# Mutational analysis of a nanobody against C-C motif chemokine 17-like

The target is C-C motif chemokine 17-like, from Unidentata: MASLKTTLLMALILAVFYQQIEATCVTCPKECCFDVKKGLPIPRRNLDFYYKTSSECHLKAVVLVNKKGIPICANPQMSWVKKAMTVLPHKMNSS

The starting nanobody, numbered sequentially rather than by an antibody scheme, is: EVQLQASGGGFVQPGGSLRLSCAASGYTSDFYSIGWFRQAPGKEREFVSAINLDDSGRTYYADSVKGRFTISRDNSKNTVYLQMNSLRAEDTATYYCAPGISYGYYSSELLKKYWGQGTQVTVSS

All structures and binding effects described here are computed predictions, not measurements.

## 1. K113Y

The K113Y variant is predicted to bind more weakly than its parent, the best design so far. Lys113 in CDR3 hydrogen-bonds to the backbone of target Lys68, a bond the more rigid tyrosine may not reproduce. The variant cannot be placed reliably on the target and is discarded.

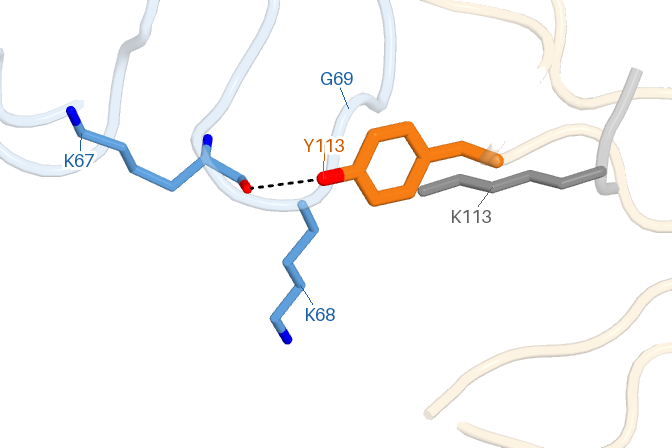
K113Y beside target Lys67, Lys68 and Gly69, with the old side chain gray, the new one orange and target residues blue. The close-ups each come from a single predicted structure, whose polar contacts are dashed; only those that persist from model to model count as bonds in the text.

## 2. D30V, Y32W and L111R

For D30V, Y32W and L111R together, we expect weaker binding than the parent's. In the parent, Asp30 forms a salt bridge with target Lys68, Tyr32 rests against target Lys37, Ile42 and Ile72, and Leu111 meets target Pro71. Lost charge, added bulk or a charge at a nonpolar contact could each be responsible, but no dependable pose emerges to distinguish them.

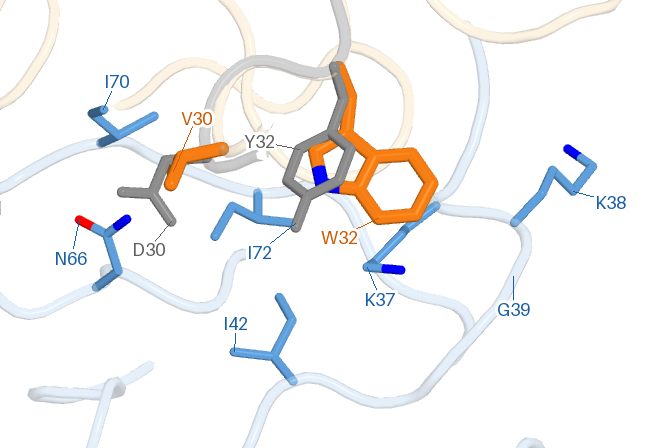
D30V and Y32W overlaid on the parent's pose, near target Lys37, Ile42 and Ile70.

## 3. Y105F and S107E

With Y105F and S107E in place, modelled binding is about the same, and the parent stays. Tyr105 only grazes target residues 29–31, whereas Phe105 lies against target Phe34. Position 107 remains marginal, near target Glu31, so the new aromatic contact brings no evident net gain.

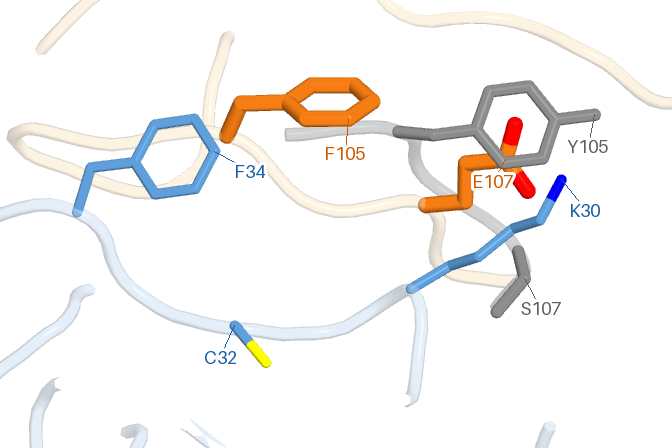
Y105F and S107E near target Lys30, Cys32 and Phe34, with the parent overlaid on the new pose.

## 4. D54E

The D54E variant is predicted to bind better and becomes the parent. Asp54 in CDR2 has no persistent contact, but Glu54 lies along target Lys37 and forms a salt bridge with it. The extra methylene probably brings the charge within reach. Binder Leu110 also gains contact with target Tyr51.

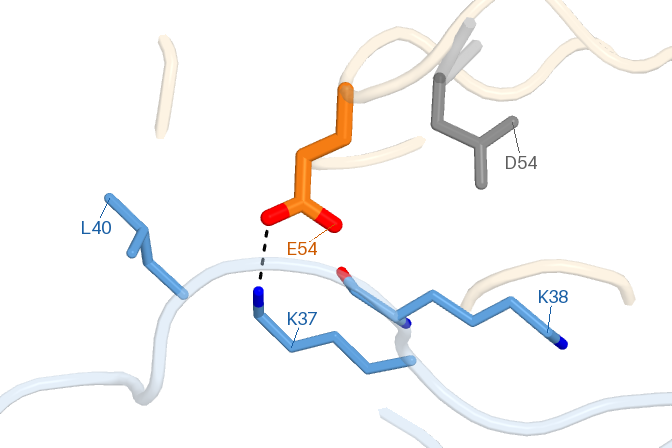
D54E beside target Lys37, Lys38 and Leu40.

## 5. D30Y, Y105F and L110F

For D30Y, Y105F and L110F, we expect weaker binding. The mutations remove the acid paired with target Lys68, alter a residue lying on target Pro29, and enlarge one against target Tyr51 and Pro71. The variant's pose is uncertain, so the lost salt bridge is only a suspect.

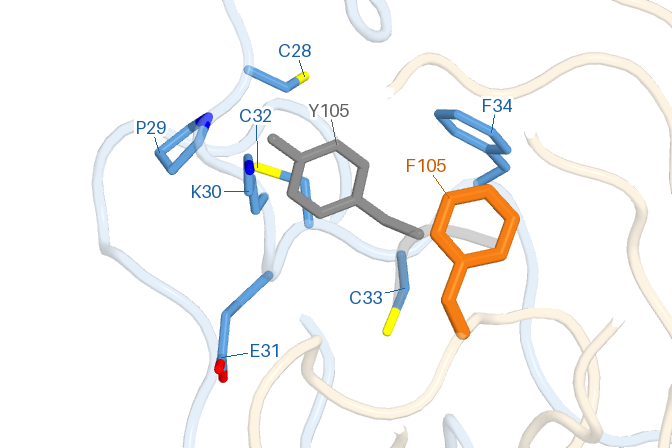
Y105F overlaid on the parent's pose, near target residues Cys28 to Phe34.

## 6. I101V

With I101V in place, predicted binding is essentially unchanged, and the parent stays. Ile101 touches target Pro71 and Cys73, while the shorter valine holds no lasting contact. That packing apparently contributes little in this parent.

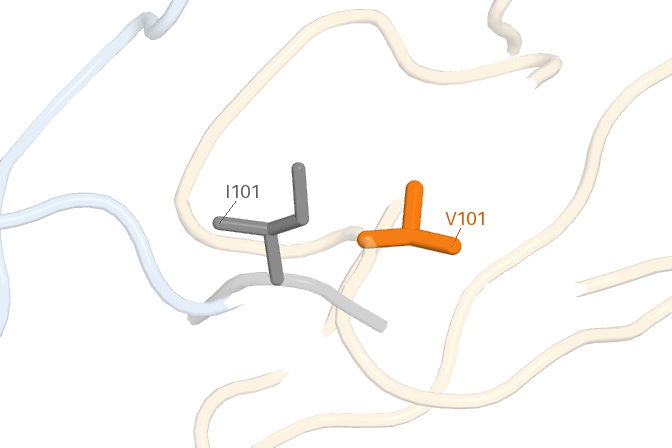
I101V, with the parent overlaid on the new pose and no target residue close enough to draw.

## 7. D30I

The D30I variant is predicted to bind worse and has no reliable pose. Asp30 both rests on target Lys68 and pairs with its charge, which isoleucine cannot do. This single mutation suggests that the acid in CDR1 matters.

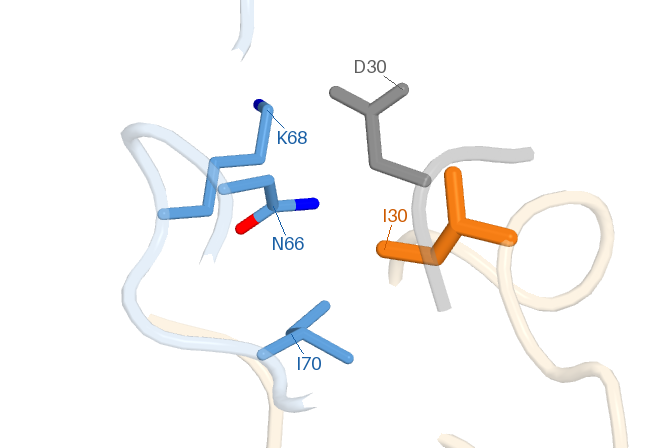
D30I beside target Asn66, Lys68 and Ile70.

## 8. Y105G

For Y105G, we expect binding on par with the parent, which is retained. Glycine gives up Tyr105's packing on target Pro29 and its backbone bond to target Cys32, and binder Leu110 leaves target Tyr51. New hydrogen bonds may compensate, linking binder Ile101 to target Phe34 and binder Ser102 and Tyr106 to target Glu31.

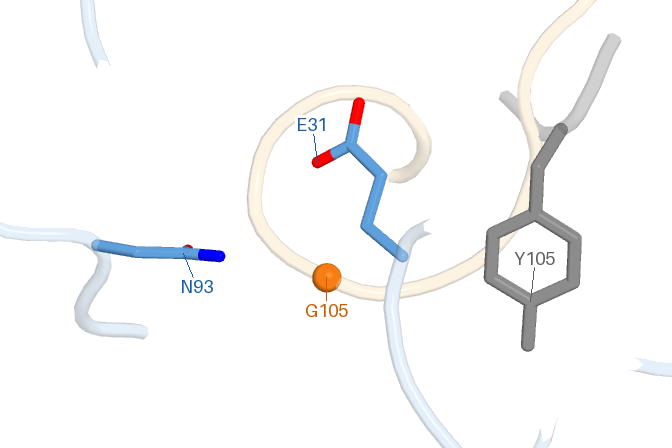
Y105G near target Glu31 and Asn93, with the parent overlaid on the new pose.

## 9. Y103F and Y106K

With Y103F and Y106K in place, predicted binding is stronger, and both are carried forward. Tyr103 lies over target residues 35–37, whereas Phe103 meets target Phe34 and pairs backbones with target Cys32. Lys106, replacing an unengaged tyrosine, reaches target Tyr51 and Asn93, and its backbone and that of binder Ser107 bond to target Glu31. CDR3 seems better seated, though neither mutation can be credited alone.

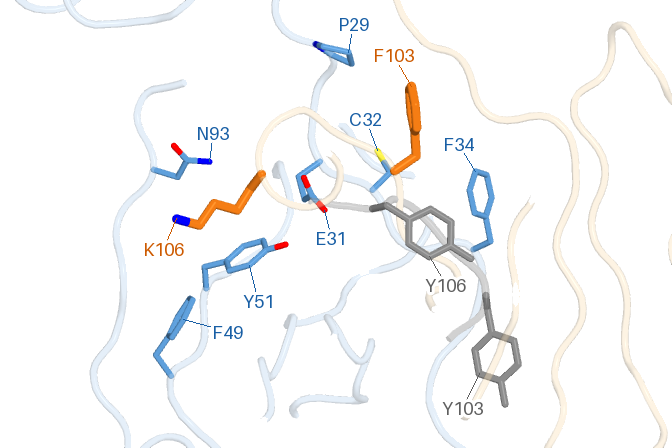
Y103F and Y106K near target Glu31, Cys32, Phe34 and Tyr51, with the parent overlaid on the new pose.

## 10. G100W, F103W and L111I

The variant with G100W, F103W and L111I is predicted to bind worse. Unlike glycine, Trp100 reaches target Phe34 and Asp35, and Ile111 keeps leucine's contact with target Pro71. However, Trp103 lacks phenylalanine's backbone bond to target Cys32, and binder Arg58 loses its salt bridge to target Asp35. The indole rings may crowd the loop.

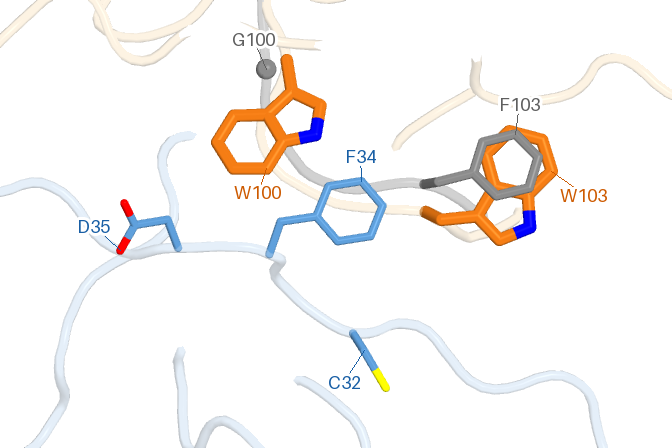
G100W and F103W near target Cys32, Phe34 and Asp35, with the parent overlaid on the new pose.

## 11. F31I, G100A and S102L

For F31I, G100A and S102L, we expect stronger binding, and this variant becomes the parent. Ser102 touches only target Cys33, but Leu102 also reaches target Val63, Pro71 and Cys73, a nonpolar patch that suits it. Ile31 relinquishes target Ile70, and Ala100 remains peripheral. Binder Asn52 and Glu54 gain backbone partners in target Val36 and Gly39, while the Arg58 salt bridge lapses. Leucine is a plausible contributor, although it is not tested alone.

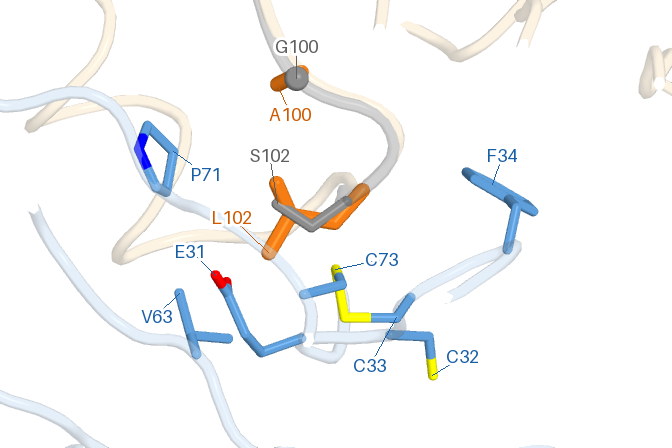
S102L and G100A near target Cys33, Val63, Pro71 and Cys73.

## 12. F103Y, G104L and L111F

With F103Y, G104L and L111F in place, modelled binding is far weaker. Tyr103 keeps the backbone bond to target Cys32, and Leu104 settles against target Glu31, but Phe111 loses target Pro71. Binder Asn52, Pro99 and Ile101 also lose contacts, suggesting that the added bulk disturbs the wider fit.

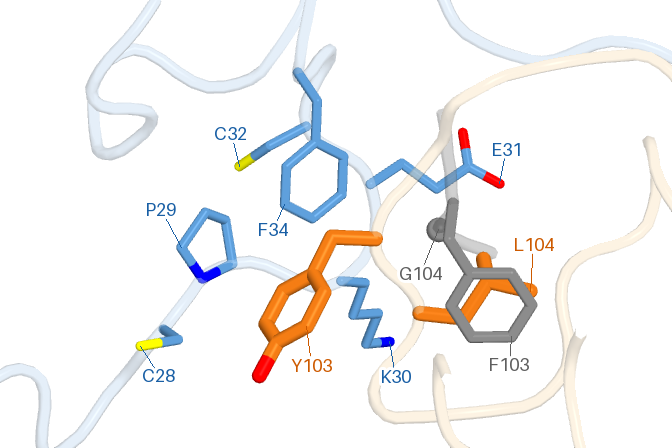
F103Y and G104L near target Pro29, Glu31, Cys32 and Phe34.

## 13. E54D, L102G and K106Y

The variant with E54D, L102G and K106Y is predicted to bind far worse. Asp54 loses the salt bridge to target Lys37, Gly102 vacates the nonpolar patch, and Tyr106 moves from target Tyr51 to Lys30 and Glu31. The pose shifts, plausibly because several anchors go at once.

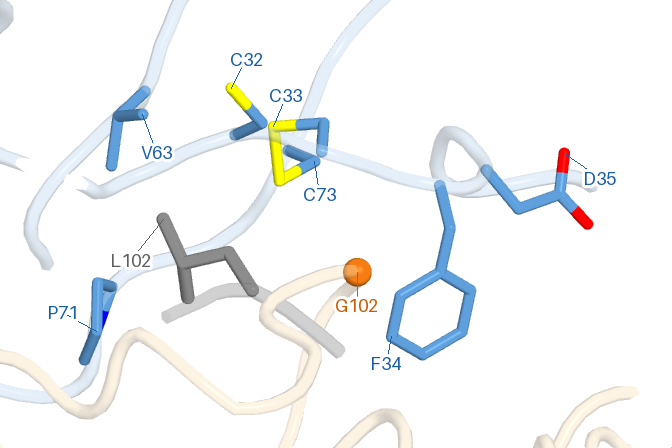
L102G near target Cys33, Val63, Pro71 and Cys73.

## 14. Y32R, F103Y and G104S

For Y32R, F103Y and G104S, we expect far weaker binding. Arginine replaces a ring that lies against target Lys37, Ile42 and Ile72, and might repel the lysine. The other mutations alter CDR3 beside target Pro29. Without a trustworthy pose, the cause stays open.

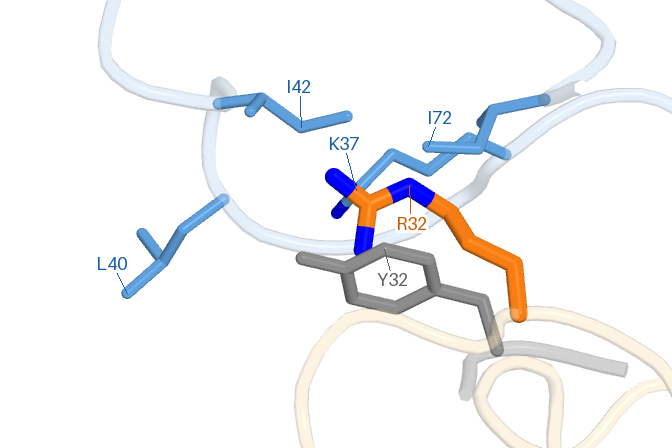
Y32R overlaid on the parent's pose, near target Lys37, Ile42 and Ile72.

## 15. D30Y and L111W

With D30Y and L111W in place, predicted binding is far weaker. Tyr30 touches target Asn46, Asn66 and Lys68 but cannot form the salt bridge, while Trp111 still meets target Pro71. Binder Asn52 and Tyr105 also lose hydrogen bonds. As with D30I, a neutral side chain seems a poor substitute for the acid.

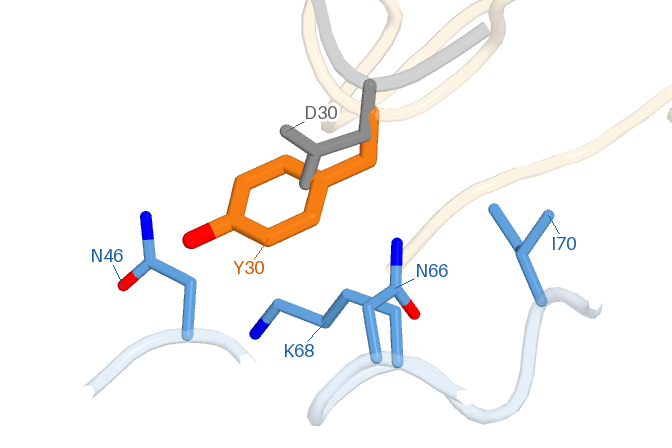
D30Y beside target Asn46, Asn66, Lys68 and Ile70.

## 16. S56D and Y114F

The variant with S56D and Y114F is predicted to bind about as well as the parent, which stays. Position 56 is unengaged before and after. Phe114 loses tyrosine's hydrogen bond to the backbone of target Lys68 but lies against target Gly69 and Ile70, suggesting that the hydroxyl is dispensable.

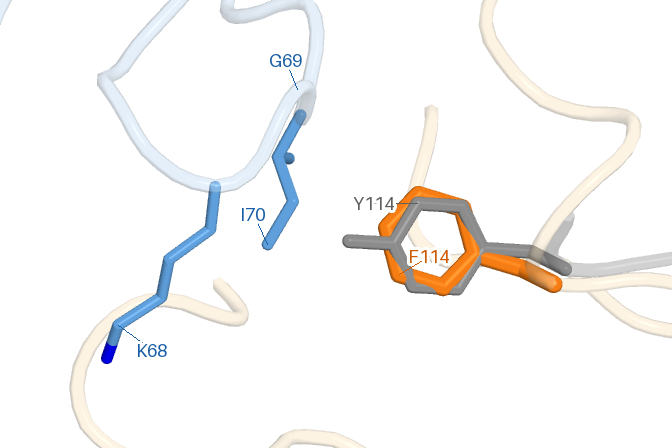
Y114F beside target Lys68, Gly69 and Ile70.

## 17. I34M, G57S and Y114F

For I34M, G57S and Y114F, we expect stronger binding, and all three are kept. Phe114 again retains target Ile70 without the hydrogen bond, and binder positions 34 and 57 have no stable contact before or after. Binder Arg58, however, regains its salt bridge to target Asp35 and packs against target Lys38. The benefit may be indirect, through the shape of CDR2.

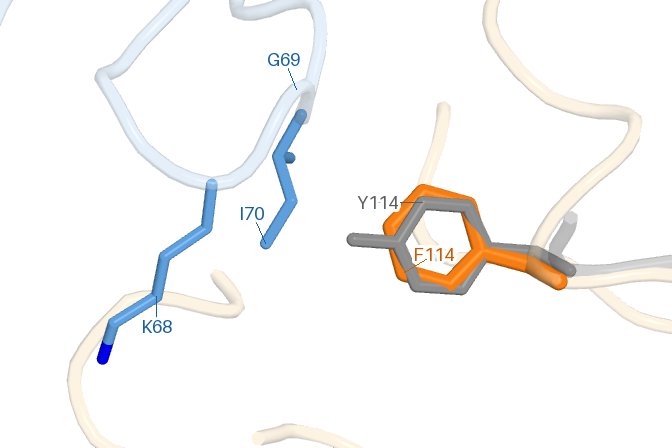
Y114F with target Lys68, Gly69 and Ile70.

## 18. Y32S, K106A and S107G

With Y32S, K106A and S107G in place, modelled binding is far weaker. Ser32 only brushes target Lys37 and Ile72, while positions 106 and 107 lose their bonds to target Glu31 and the packing on target Tyr51. Binder Asp30 also loses its salt bridge. Shrinking these side chains probably loosens CDR1 and CDR3 together.

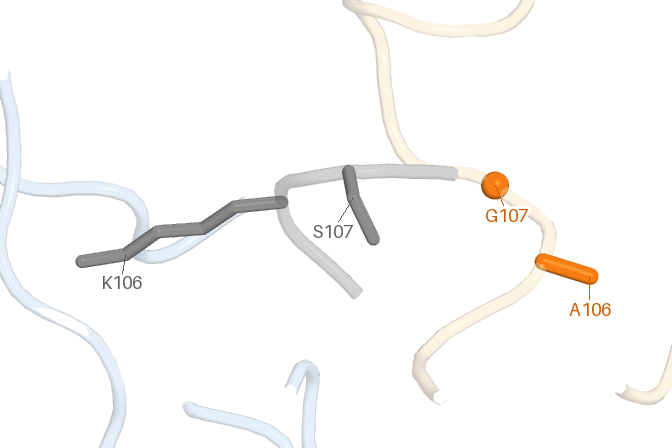
K106A and S107G, with the parent overlaid on the new pose and no target residue close enough to draw.

## 19. I101Y, G104K and S107R

The variant with I101Y, G104K and S107R is predicted to bind comparably, so the parent stays. Tyr101 keeps the backbone bond to target Phe34 and extends to target Val36, Lys37 and Ile72. Lys104 meets target Pro29, and Arg107 trades target Glu31 for Tyr51 and Met92. Hydrogen bonds lost by binder Asn52 and Tyr105 may offset these gains.

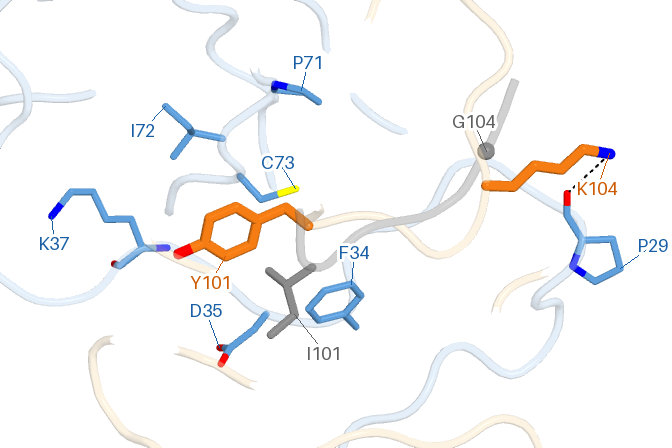
I101Y and G104K near target Pro29, Phe34, Lys37 and Ile72, with the parent overlaid on the new pose.

## The resulting design and what the target favors

The best design comes from trial 17 and carries F31I, I34M, D54E, G57S, G100A, S102L, Y103F, Y106K and Y114F. It is predicted to bind far better than the start, with a confidently modelled interface.

Its sequence is: EVQLQASGGGFVQPGGSLRLSCAASGYTSDIYSMGWFRQAPGKEREFVSAINLEDSSRTYYADSVKGRFTISRDNSKNTVYLQMNSLRAEDTATYYCAPAILFGYKSSELLKKFWGQGTQVTVSS

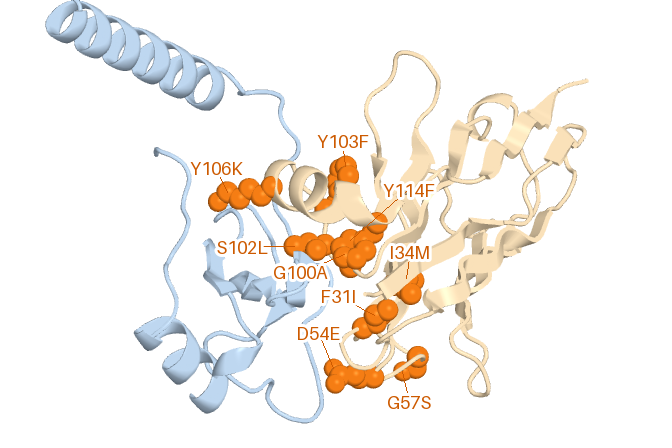
The final complex, with the target pale blue, the binder pale orange and mutated side chains as orange spheres.

The predictions favor acids facing the target's lysines: Asp30 for Lys68, and the longer Glu54 for Lys37. Both are supported by single mutations. Binder Asn52, Arg58 and Tyr60 supply polar partners for target Asp35.

Evidence elsewhere comes mostly from combined mutations. It favors a CDR3 whose backbone bonds along target residues 29–34, with Phe103 against target Phe34, Lys106 against target Tyr51 and Ser107 bonded to target Glu31. Nonpolar target surfaces suit Leu102 at Val63 and Cys73, Leu111 at Pro71, and aromatic rings at binder positions 32 and 114, against Ile72 and Ile70 respectively. Binder positions 101 and 105 appear more tolerant.

The predictions argue against neutralizing binder Asp30 or exchanging Lys113 for tyrosine. Less certainly, they disfavor replacing Tyr32 or Leu111, putting tryptophan at positions 100 and 103, and trimming the side chains at 102, 106 and 107.